Side-chain replacements in a minibinder against a RelE/ParE family toxin

The target was a type II toxin-antitoxin system RelE/ParE family toxin from Alphaproteobacteria: MAHKIVFRPTAAEDLKQLYLYIAEEAGHDRAGAYLGRIEAACMTLQTFPERGTVRDRVLPGLRIIGFERSAAIAFRVTGDTVEVLRILRRGQDIPDAWPGD

The starting design was a helical minibinder of 90 residues: MTKEERMLKLLIKAIEKLLAKKNPKAYERLVKKAKKEFEKIKDAEGSLSKVMKLVFKIWQEVKKNVDDEDEFLDLEEKLFKKLEEVVHEQ

The predicted pose of the binder on its target:
Amino acid sequence: MAHKIVFRPTAAEDLKQLYLYIAEEAGHDRAGAYLGRIEAACMTLQTFPERGTVRDRVLPGLRIIGFERSAAIAFRVTGDTVEVLRILRRGQDIPDAWPGD
Amino acid sequence: MTKEERMLKLLIKAIEKLLAKKNPKAYERLVKKAKKEFEKIKDAEGSLSKVMKLVFKIWQEVKKNVDDEDEFLDLEEKLFKKLEEVVHEQ
């Protein structure tokens, strides 16, 4: 049985901002393709959720995986659910505040 | 080659890229462990699911033996993308 994927509002907002940034720099076609790829990468967490770097000191259960050396996907596994919490650009510091409350 | 064999091969190749030069003892140990456990389950009922669990188990141990987090995350992304493709083939 695969895990359910849930995008928290903060992750959805991160994806929107990433789309807008890429669209401005390289056009809507490239932005759409990039978002398609990163969303697909998130969906592989349904099959293989137990990976990445655990960052329990930041948020209990927090895991980080990379995406195309351009972004990091921050997520947490709770029961049968994978919560995608943030999409962080490469080089962005891990925030102190997290949605999970 | 079966899906199970292909998944093991992908796992071993990723371990080699991360550890063969930088931590050869861990490389040899983890590859030997992966192969040994695979032989026990490759012909079992539900072998694909069992190999998926083996991949998780071994990969968690690989993480403990890698110093370069960026390289680990890059190879992890590539590995699991390929594993996803194998699992979902007809």
């Amino acid at each position: 049985m695969a895990h359910k994927i849930v995008f928290r509002p903060t992750a959805a907002e991160d994806l929107k901002q990433l789309y807008l940034y890429i669209a401005e720099e390289a056009g809507h076609d490239r932005a759409g393709a990039y978002l398609g790829r990163i969303e697909a990468a998130c969906m592989t967490l349904q099959t293989f959720p137990e990976r990445g770097t655990v960052r329990d000191r930041v948020l209990p259960g927090l895991r980080i995986i990379g995406f195309e050396r351009s972004a990091a996907i921050a997520f947490r596994v709770t029961g049968d659910t994978v919560e995608v919490l943030r999409i962080l650009r490469r080089g962005q510091d891990i925030p102190d505040a997290w949605p999970g409350d | 080659m079966t899906k199970e064999e292909r998944m093991l091969k992908l796992l071993i190749k990723a371990i080699e890229k991360l550890l063969a030069k930088k931590n050869p003892k861990a490389y040899e140990r983890l590859v030997k462990k992966a192969k040994k456990e695979f032989e026990k389950i490759k012909d079992a009922e539900g072998s694909l699911s069992k190999v998926m669990k083996l991949v998780f188990k071994i990969w968690q141990e690989v993480k403990k033996n890698v110093d370069d987090e960026d390289e680990f995350l890059d190879l992890e992304e590539k590995l699991f993308k390929k594993l996803e493709e194998v699992v979902h083939e007809q």

The site centred on the target loop from F48 to R55, with helical T44 and T47 on one side and the strand and loop from R63 to R69 on the other. Binder helix 4 supplied most of the contacts, supported by helices 3 and 1. All structures and binding outcomes described here were computed by a predictive model, and none was measured.

Step 1. E76D, in helix 4, was a probable improvement in predicted binding. The glutamate had rested against target R51 and hydrogen-bonded to the G52 backbone. Aspartate kept both contacts and added a salt bridge to R51, suggesting that the shorter chain placed its carboxylate better. Binder F72 and L73 also settled against the target loop, while binder D74 lost its packing against target R69. This variant became the parent.

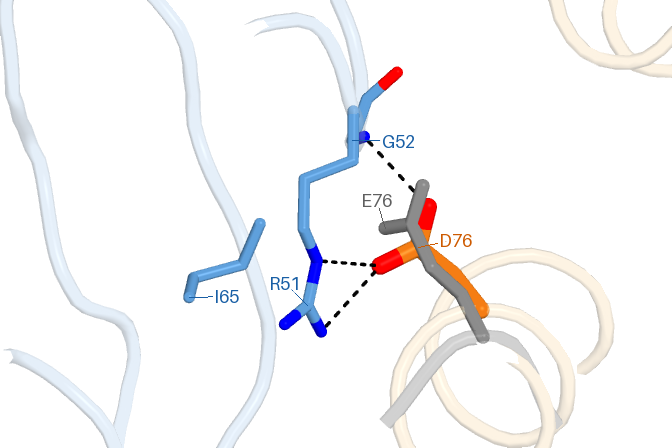
E76D beside target R51, G52 and I65, with the old side chain gray, the new one orange and target residues blue. Only one of the repeated predictions is pictured each time, with dashes for its possible hydrogen bonds; the text follows the consensus of the predictions, so the two can differ.

Step 2. Variant F56H with K63V, both in helix 3, behaved in the model as a greatly improved binder. Histidine lay against target F48 and E50 as phenylalanine had, whereas valine only grazed G52 and T53 where lysine had leaned on T53. Binder W59 now reached target R51, and binder Q60 moved its hydrogen bond from the target's G52 backbone to E50. That rearrangement may have mattered, but neither replacement could be credited alone. Both were carried forward.

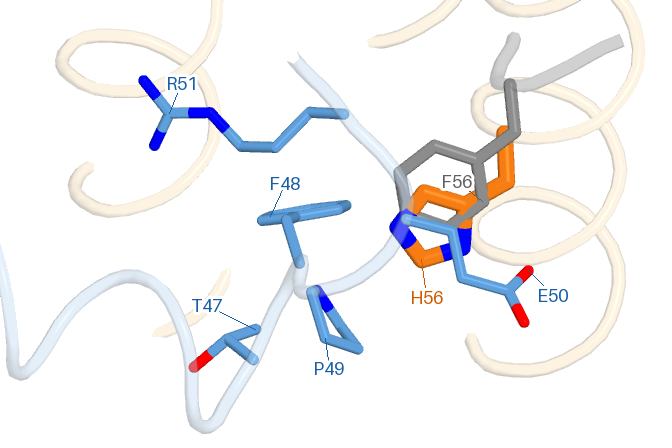
F56H with target T47, F48, P49, E50 and R51.

Step 3. Edited by L73F and D76N, the binder was predicted to hold the target far less strongly. In helix 4, phenylalanine extended leucine's contacts with target T53 and I65 to include I64 and G66, but binder E69 lost hold of target T53. Neutral asparagine kept the bond to the target's G52 backbone and gave up the R51 salt bridge. The wider packing apparently could not repay these polar losses, and the parent stayed.

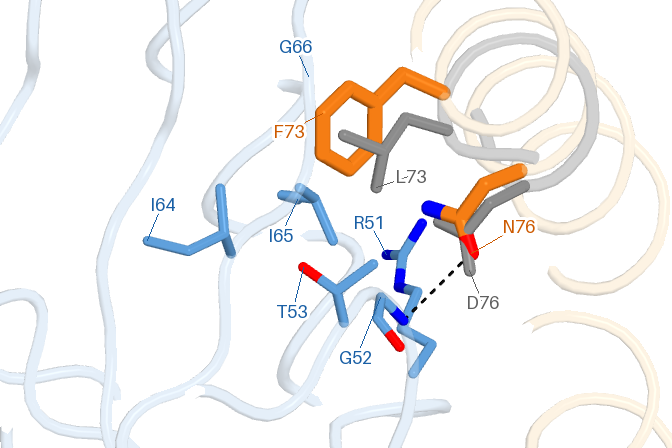
L73F and D76N among target R51, G52, T53, I64, I65 and G66.

Step 4. The computed outcome for E69Y with F72Y, compared with the parent, was a loss. Binder E69, in helix 4, had hydrogen-bonded to target T53 and formed a salt bridge with R55; tyrosine found no lasting contact. Binder Y72 covered target G52 and T53 just as phenylalanine had, making the missing carboxylate the likelier cause, although binder W59 and Q60 also lost contacts. Neither replacement was kept.

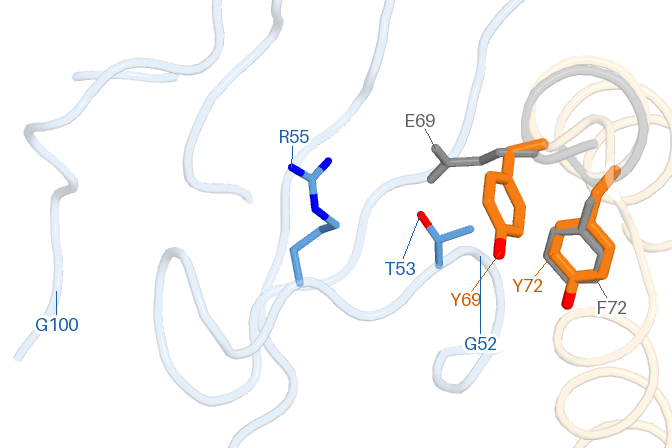
F72Y and E69Y near target G52, T53 and R55.

Step 5. L73Q with F80Y was expected to make the binder much less potent than the parent. Glutamine merely brushed the target where leucine had fitted against T53 and I65, and binder E69 lost its hydrogen bond to target T53. Tyrosine preserved the ring contacts with target F48 and R51. A polar amide probably suited the isoleucine surface poorly, though the added hydroxyl could also have cost something. The pair was dropped.

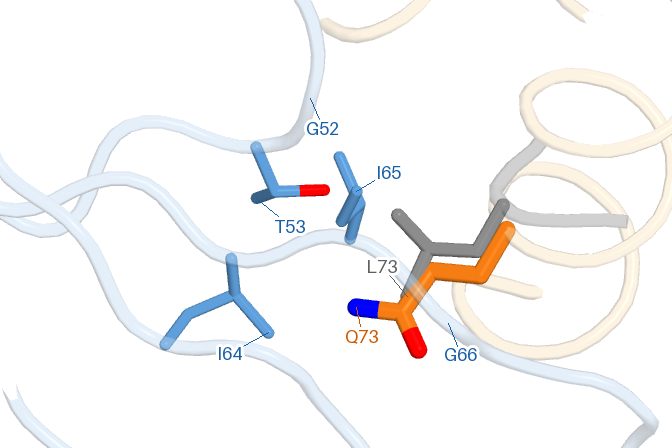
L73Q with target G52, T53, I64, I65 and G66.

Step 6. Assessed for binding to the target, the E69Y and L83E variant was modelled as far weaker than the parent. Tyrosine touched target T53 but replaced neither the hydrogen bond nor the R55 salt bridge. Farther along helix 4, glutamate abandoned leucine's contact with target F48, and binder M7 left that ring too. A charge beside this hydrophobic cluster plausibly compounded the damage at position 69, and the parent was retained.

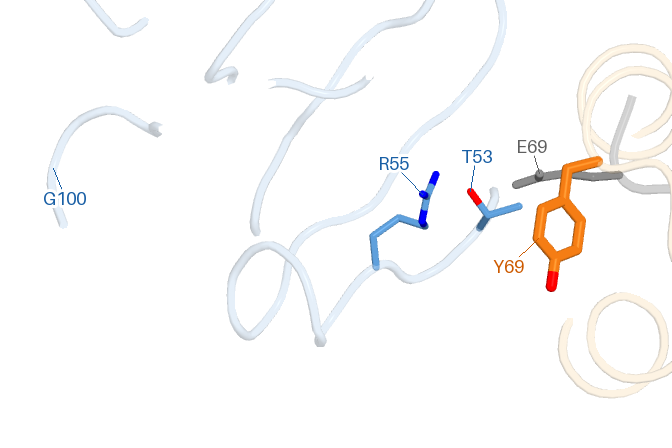
E69Y near target T53 and R55.

Step 7. S49E was a probable wash in predicted binding. Neither serine nor glutamate at this helix 3 position engaged the target consistently, so the new charge seemed to have nothing to act on. It was not adopted.

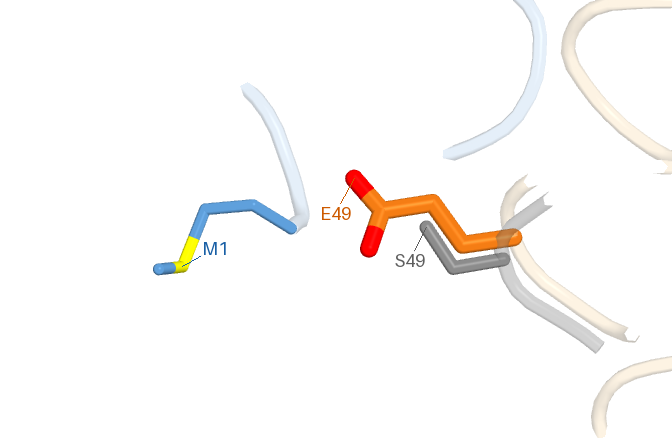
S49E and target M1.

Step 8. Variant H56L with L73A behaved as a compromised binder in the prediction. Leucine at 56 kept target F48 and E50 and added R51, but alanine at 73 no longer reached T53 or I65. Binder E69 again lost its hydrogen bond, and binder W59 slipped off target R51. Any benefit in helix 3 was presumably outweighed by these losses, so the parent stood.

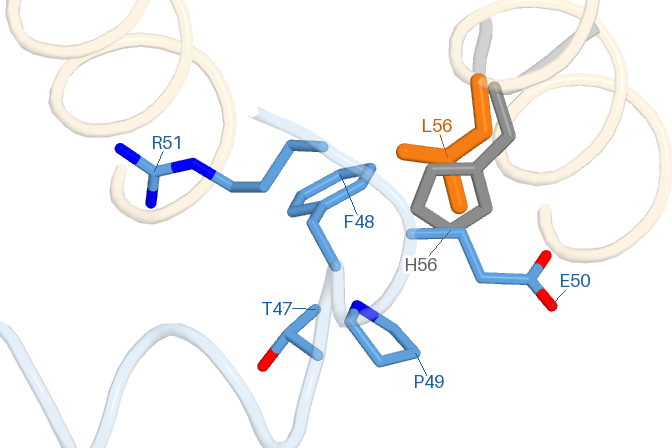
H56L beside target T47, F48, P49, E50 and R51.

Step 9. With H56Q and E84Y, the binder was predicted to bind more strongly. Glutamine stayed against target F48 and E50 and added a hydrogen bond to the E50 backbone, while binder Q60 switched its hydrogen bond to target R63. In helix 4, tyrosine traded glutamate's hydrogen bond to target T47 for packing across both T44 and T47. Either the flexible amide or the broad ring could have supplied the gain, and together they defined the new parent.

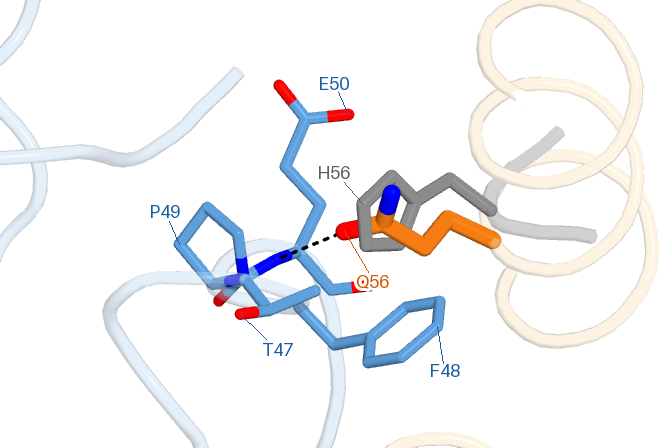
H56Q with target T47, F48, P49 and E50.

Step 10. Against that parent, the modelled outcome for D74Y was a wash. Tyrosine in this helix 4 position still lay along target R69 but could not form aspartate's salt bridge. Either the ion pair contributed little or the ring compensated for it. Aspartate was retained.

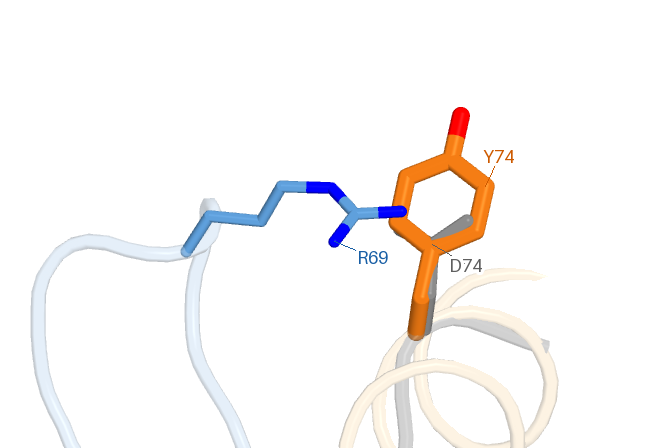
D74Y and target R69.

Step 11. F80K with H88L was predicted to leave the binder far less potent. In the parent, F80 had sat against target F48 and R51, and binder H88 had hydrogen-bonded to target T47. The variant could not be placed reliably on the target, so its contacts were unreadable. Lysine between an aromatic ring and an arginine would plausibly be unfavorable, but its effect was not separated from that of H88L. Both were discarded.

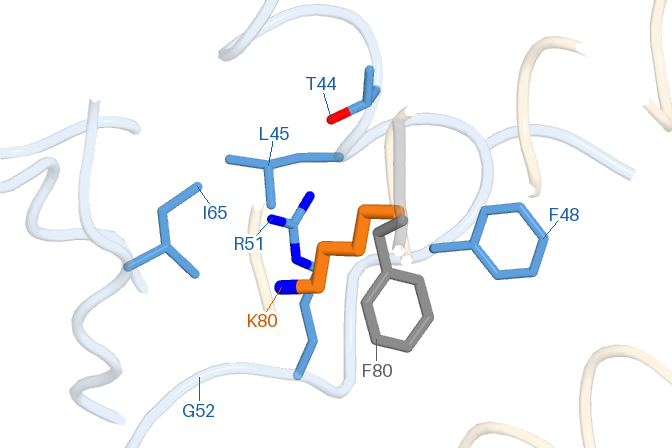
F80K, overlaid on the parent's pose, with target T44, F48, R51 and I65.

Step 12. The M52A and Y84D variant bound, by computation, about as strongly as the parent. Alanine in helix 3 still touched target F48. Aspartate kept target T44 but lost T47, as did binder H88. This edge of the site therefore seemed forgiving, which cautioned against assigning the gain in step 9 to tyrosine. The parent was unchanged.

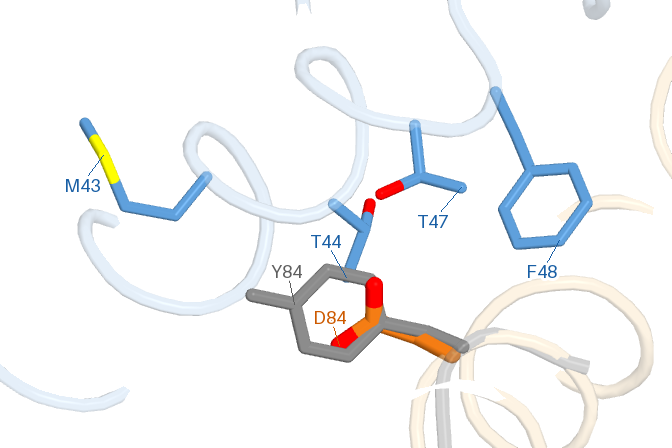
Y84D near target M43, T44, T47 and F48.

Step 13. A34L with S49E probably made no difference to predicted binding. Position 34, in helix 2, remained off the interface. Serine 49 had only skimmed target M1, and glutamate hydrogen-bonded to its backbone, but a bond to a potentially mobile chain end may be worth little. Neither replacement went forward.

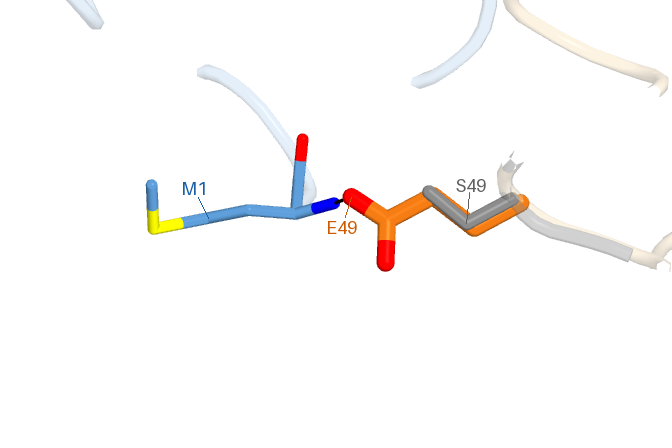
S49E beside target M1.

Step 14. Variant L73R with F80Y behaved as a weaker binder in the model. Arginine hydrogen-bonded to target T53 and touched I64, but gave up I65 and brought positive charge close to R55. Binder E69 lost its contacts with target T53, while binder Y80 kept the ring's usual partners. Repulsion and lost packing offered a reasonable explanation, although F80Y was never tested alone. The parent remained.

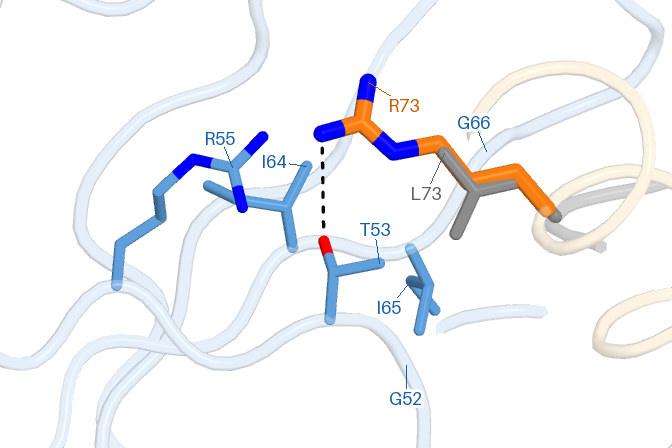
L73R among target T53, R55, I64 and I65.

Step 15. Carrying S49E and D70E, the binder was expected to bind about as well as before. Binder E49 again bonded to the backbone of target M1. In helix 4, D70 had lacked a stable partner in the parent, and the longer glutamate formed salt bridges with target R69 and R90. Such ion pairs may barely repay the cost of shedding water. The replacements were not kept.

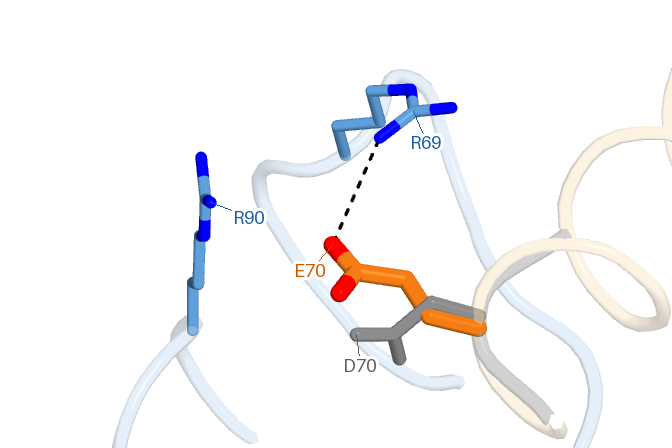
D70E with target R69 and R90.

Step 16. The predicted outcome for V55F with E77D, relative to the parent, was neutral. Position 55 in helix 3 made no persistent target contact with either side chain. In helix 4, aspartate preserved glutamate's contact with target F67 and its hydrogen bond to the E68 backbone, and added G66. Either acid seemed adequate there, and the parent stood.

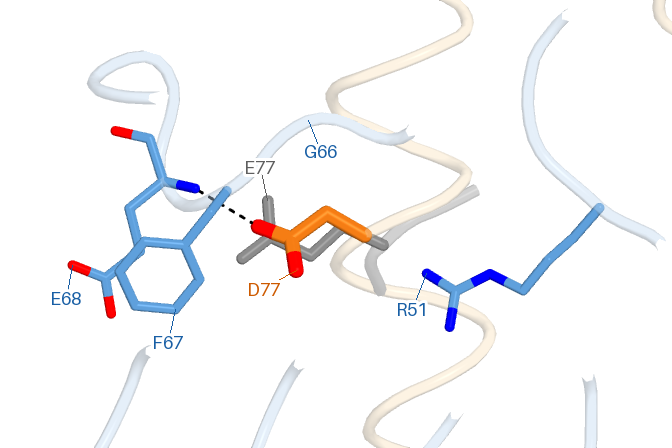
E77D beside target R51, G66, F67 and E68.

Step 17. E77L with H88K rendered the binder much less potent in the prediction. Leucine lay against target F67 and E68 but could not make the backbone hydrogen bond, and lysine let go of target T47. Binder D74 also lost its salt bridge. Since the H88 contacts and that bridge had each vanished harmlessly before, suspicion fell on position 77, though it was not isolated. Neither replacement was adopted.

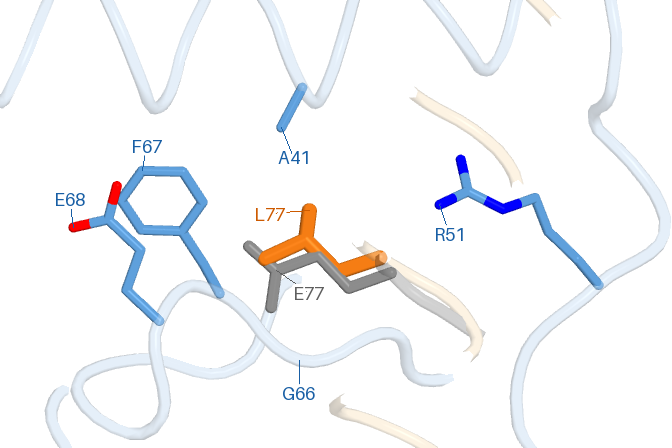
E77L with target R51, G66, F67 and E68.

The best design overall came from step 9 and carried E76D, F56Q, K63V and E84Y relative to the start. It was predicted to bind far better than the starting design, with a confidently modelled interface.

Its sequence was: MTKEERMLKLLIKAIEKLLAKKNPKAYERLVKKAKKEFEKIKDAEGSLSKVMKLVQKIWQEVVKNVDDEDEFLDLDEKLFKKLYEVVHEQ

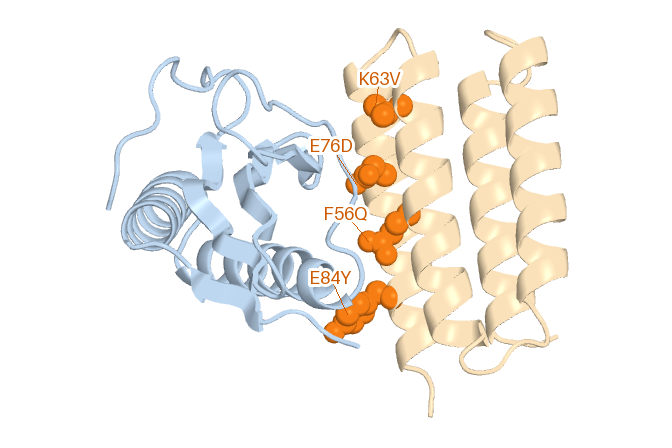
The whole final complex, with the target pale blue, the binder pale orange and side chains differing from the start as orange spheres.

Taken together, the predictions favored a hydrophobic cluster around target F48, built from binder M7, M52, F80, L83 and V87. Alanine was tolerated at 52, but variants with a charge at 80 or 83 fared very badly, each alongside another replacement. Leucine appeared best at binder position 73, against target T53 and I65, since variants with aromatic, small, polar or basic residues there all lost ground.

Around that core, the predictions favored well-placed polar groups: binder D76 for target R51 and the G52 backbone, binder E69 for target T53 and R55, either acid at 77 for the target's E68 backbone, and glutamines at 56 and 60 for target E50 and R63. Valine at binder position 63 belonged to a favorable pair, while positions 34, 49, 55, 70, 74 and 84 looked permissive. Extra peripheral bonds brought no clear gain. The most consistent thing to avoid was disturbing binder E69, because every variant seen to lose its hydrogen bond to target T53 was predicted to bind less well.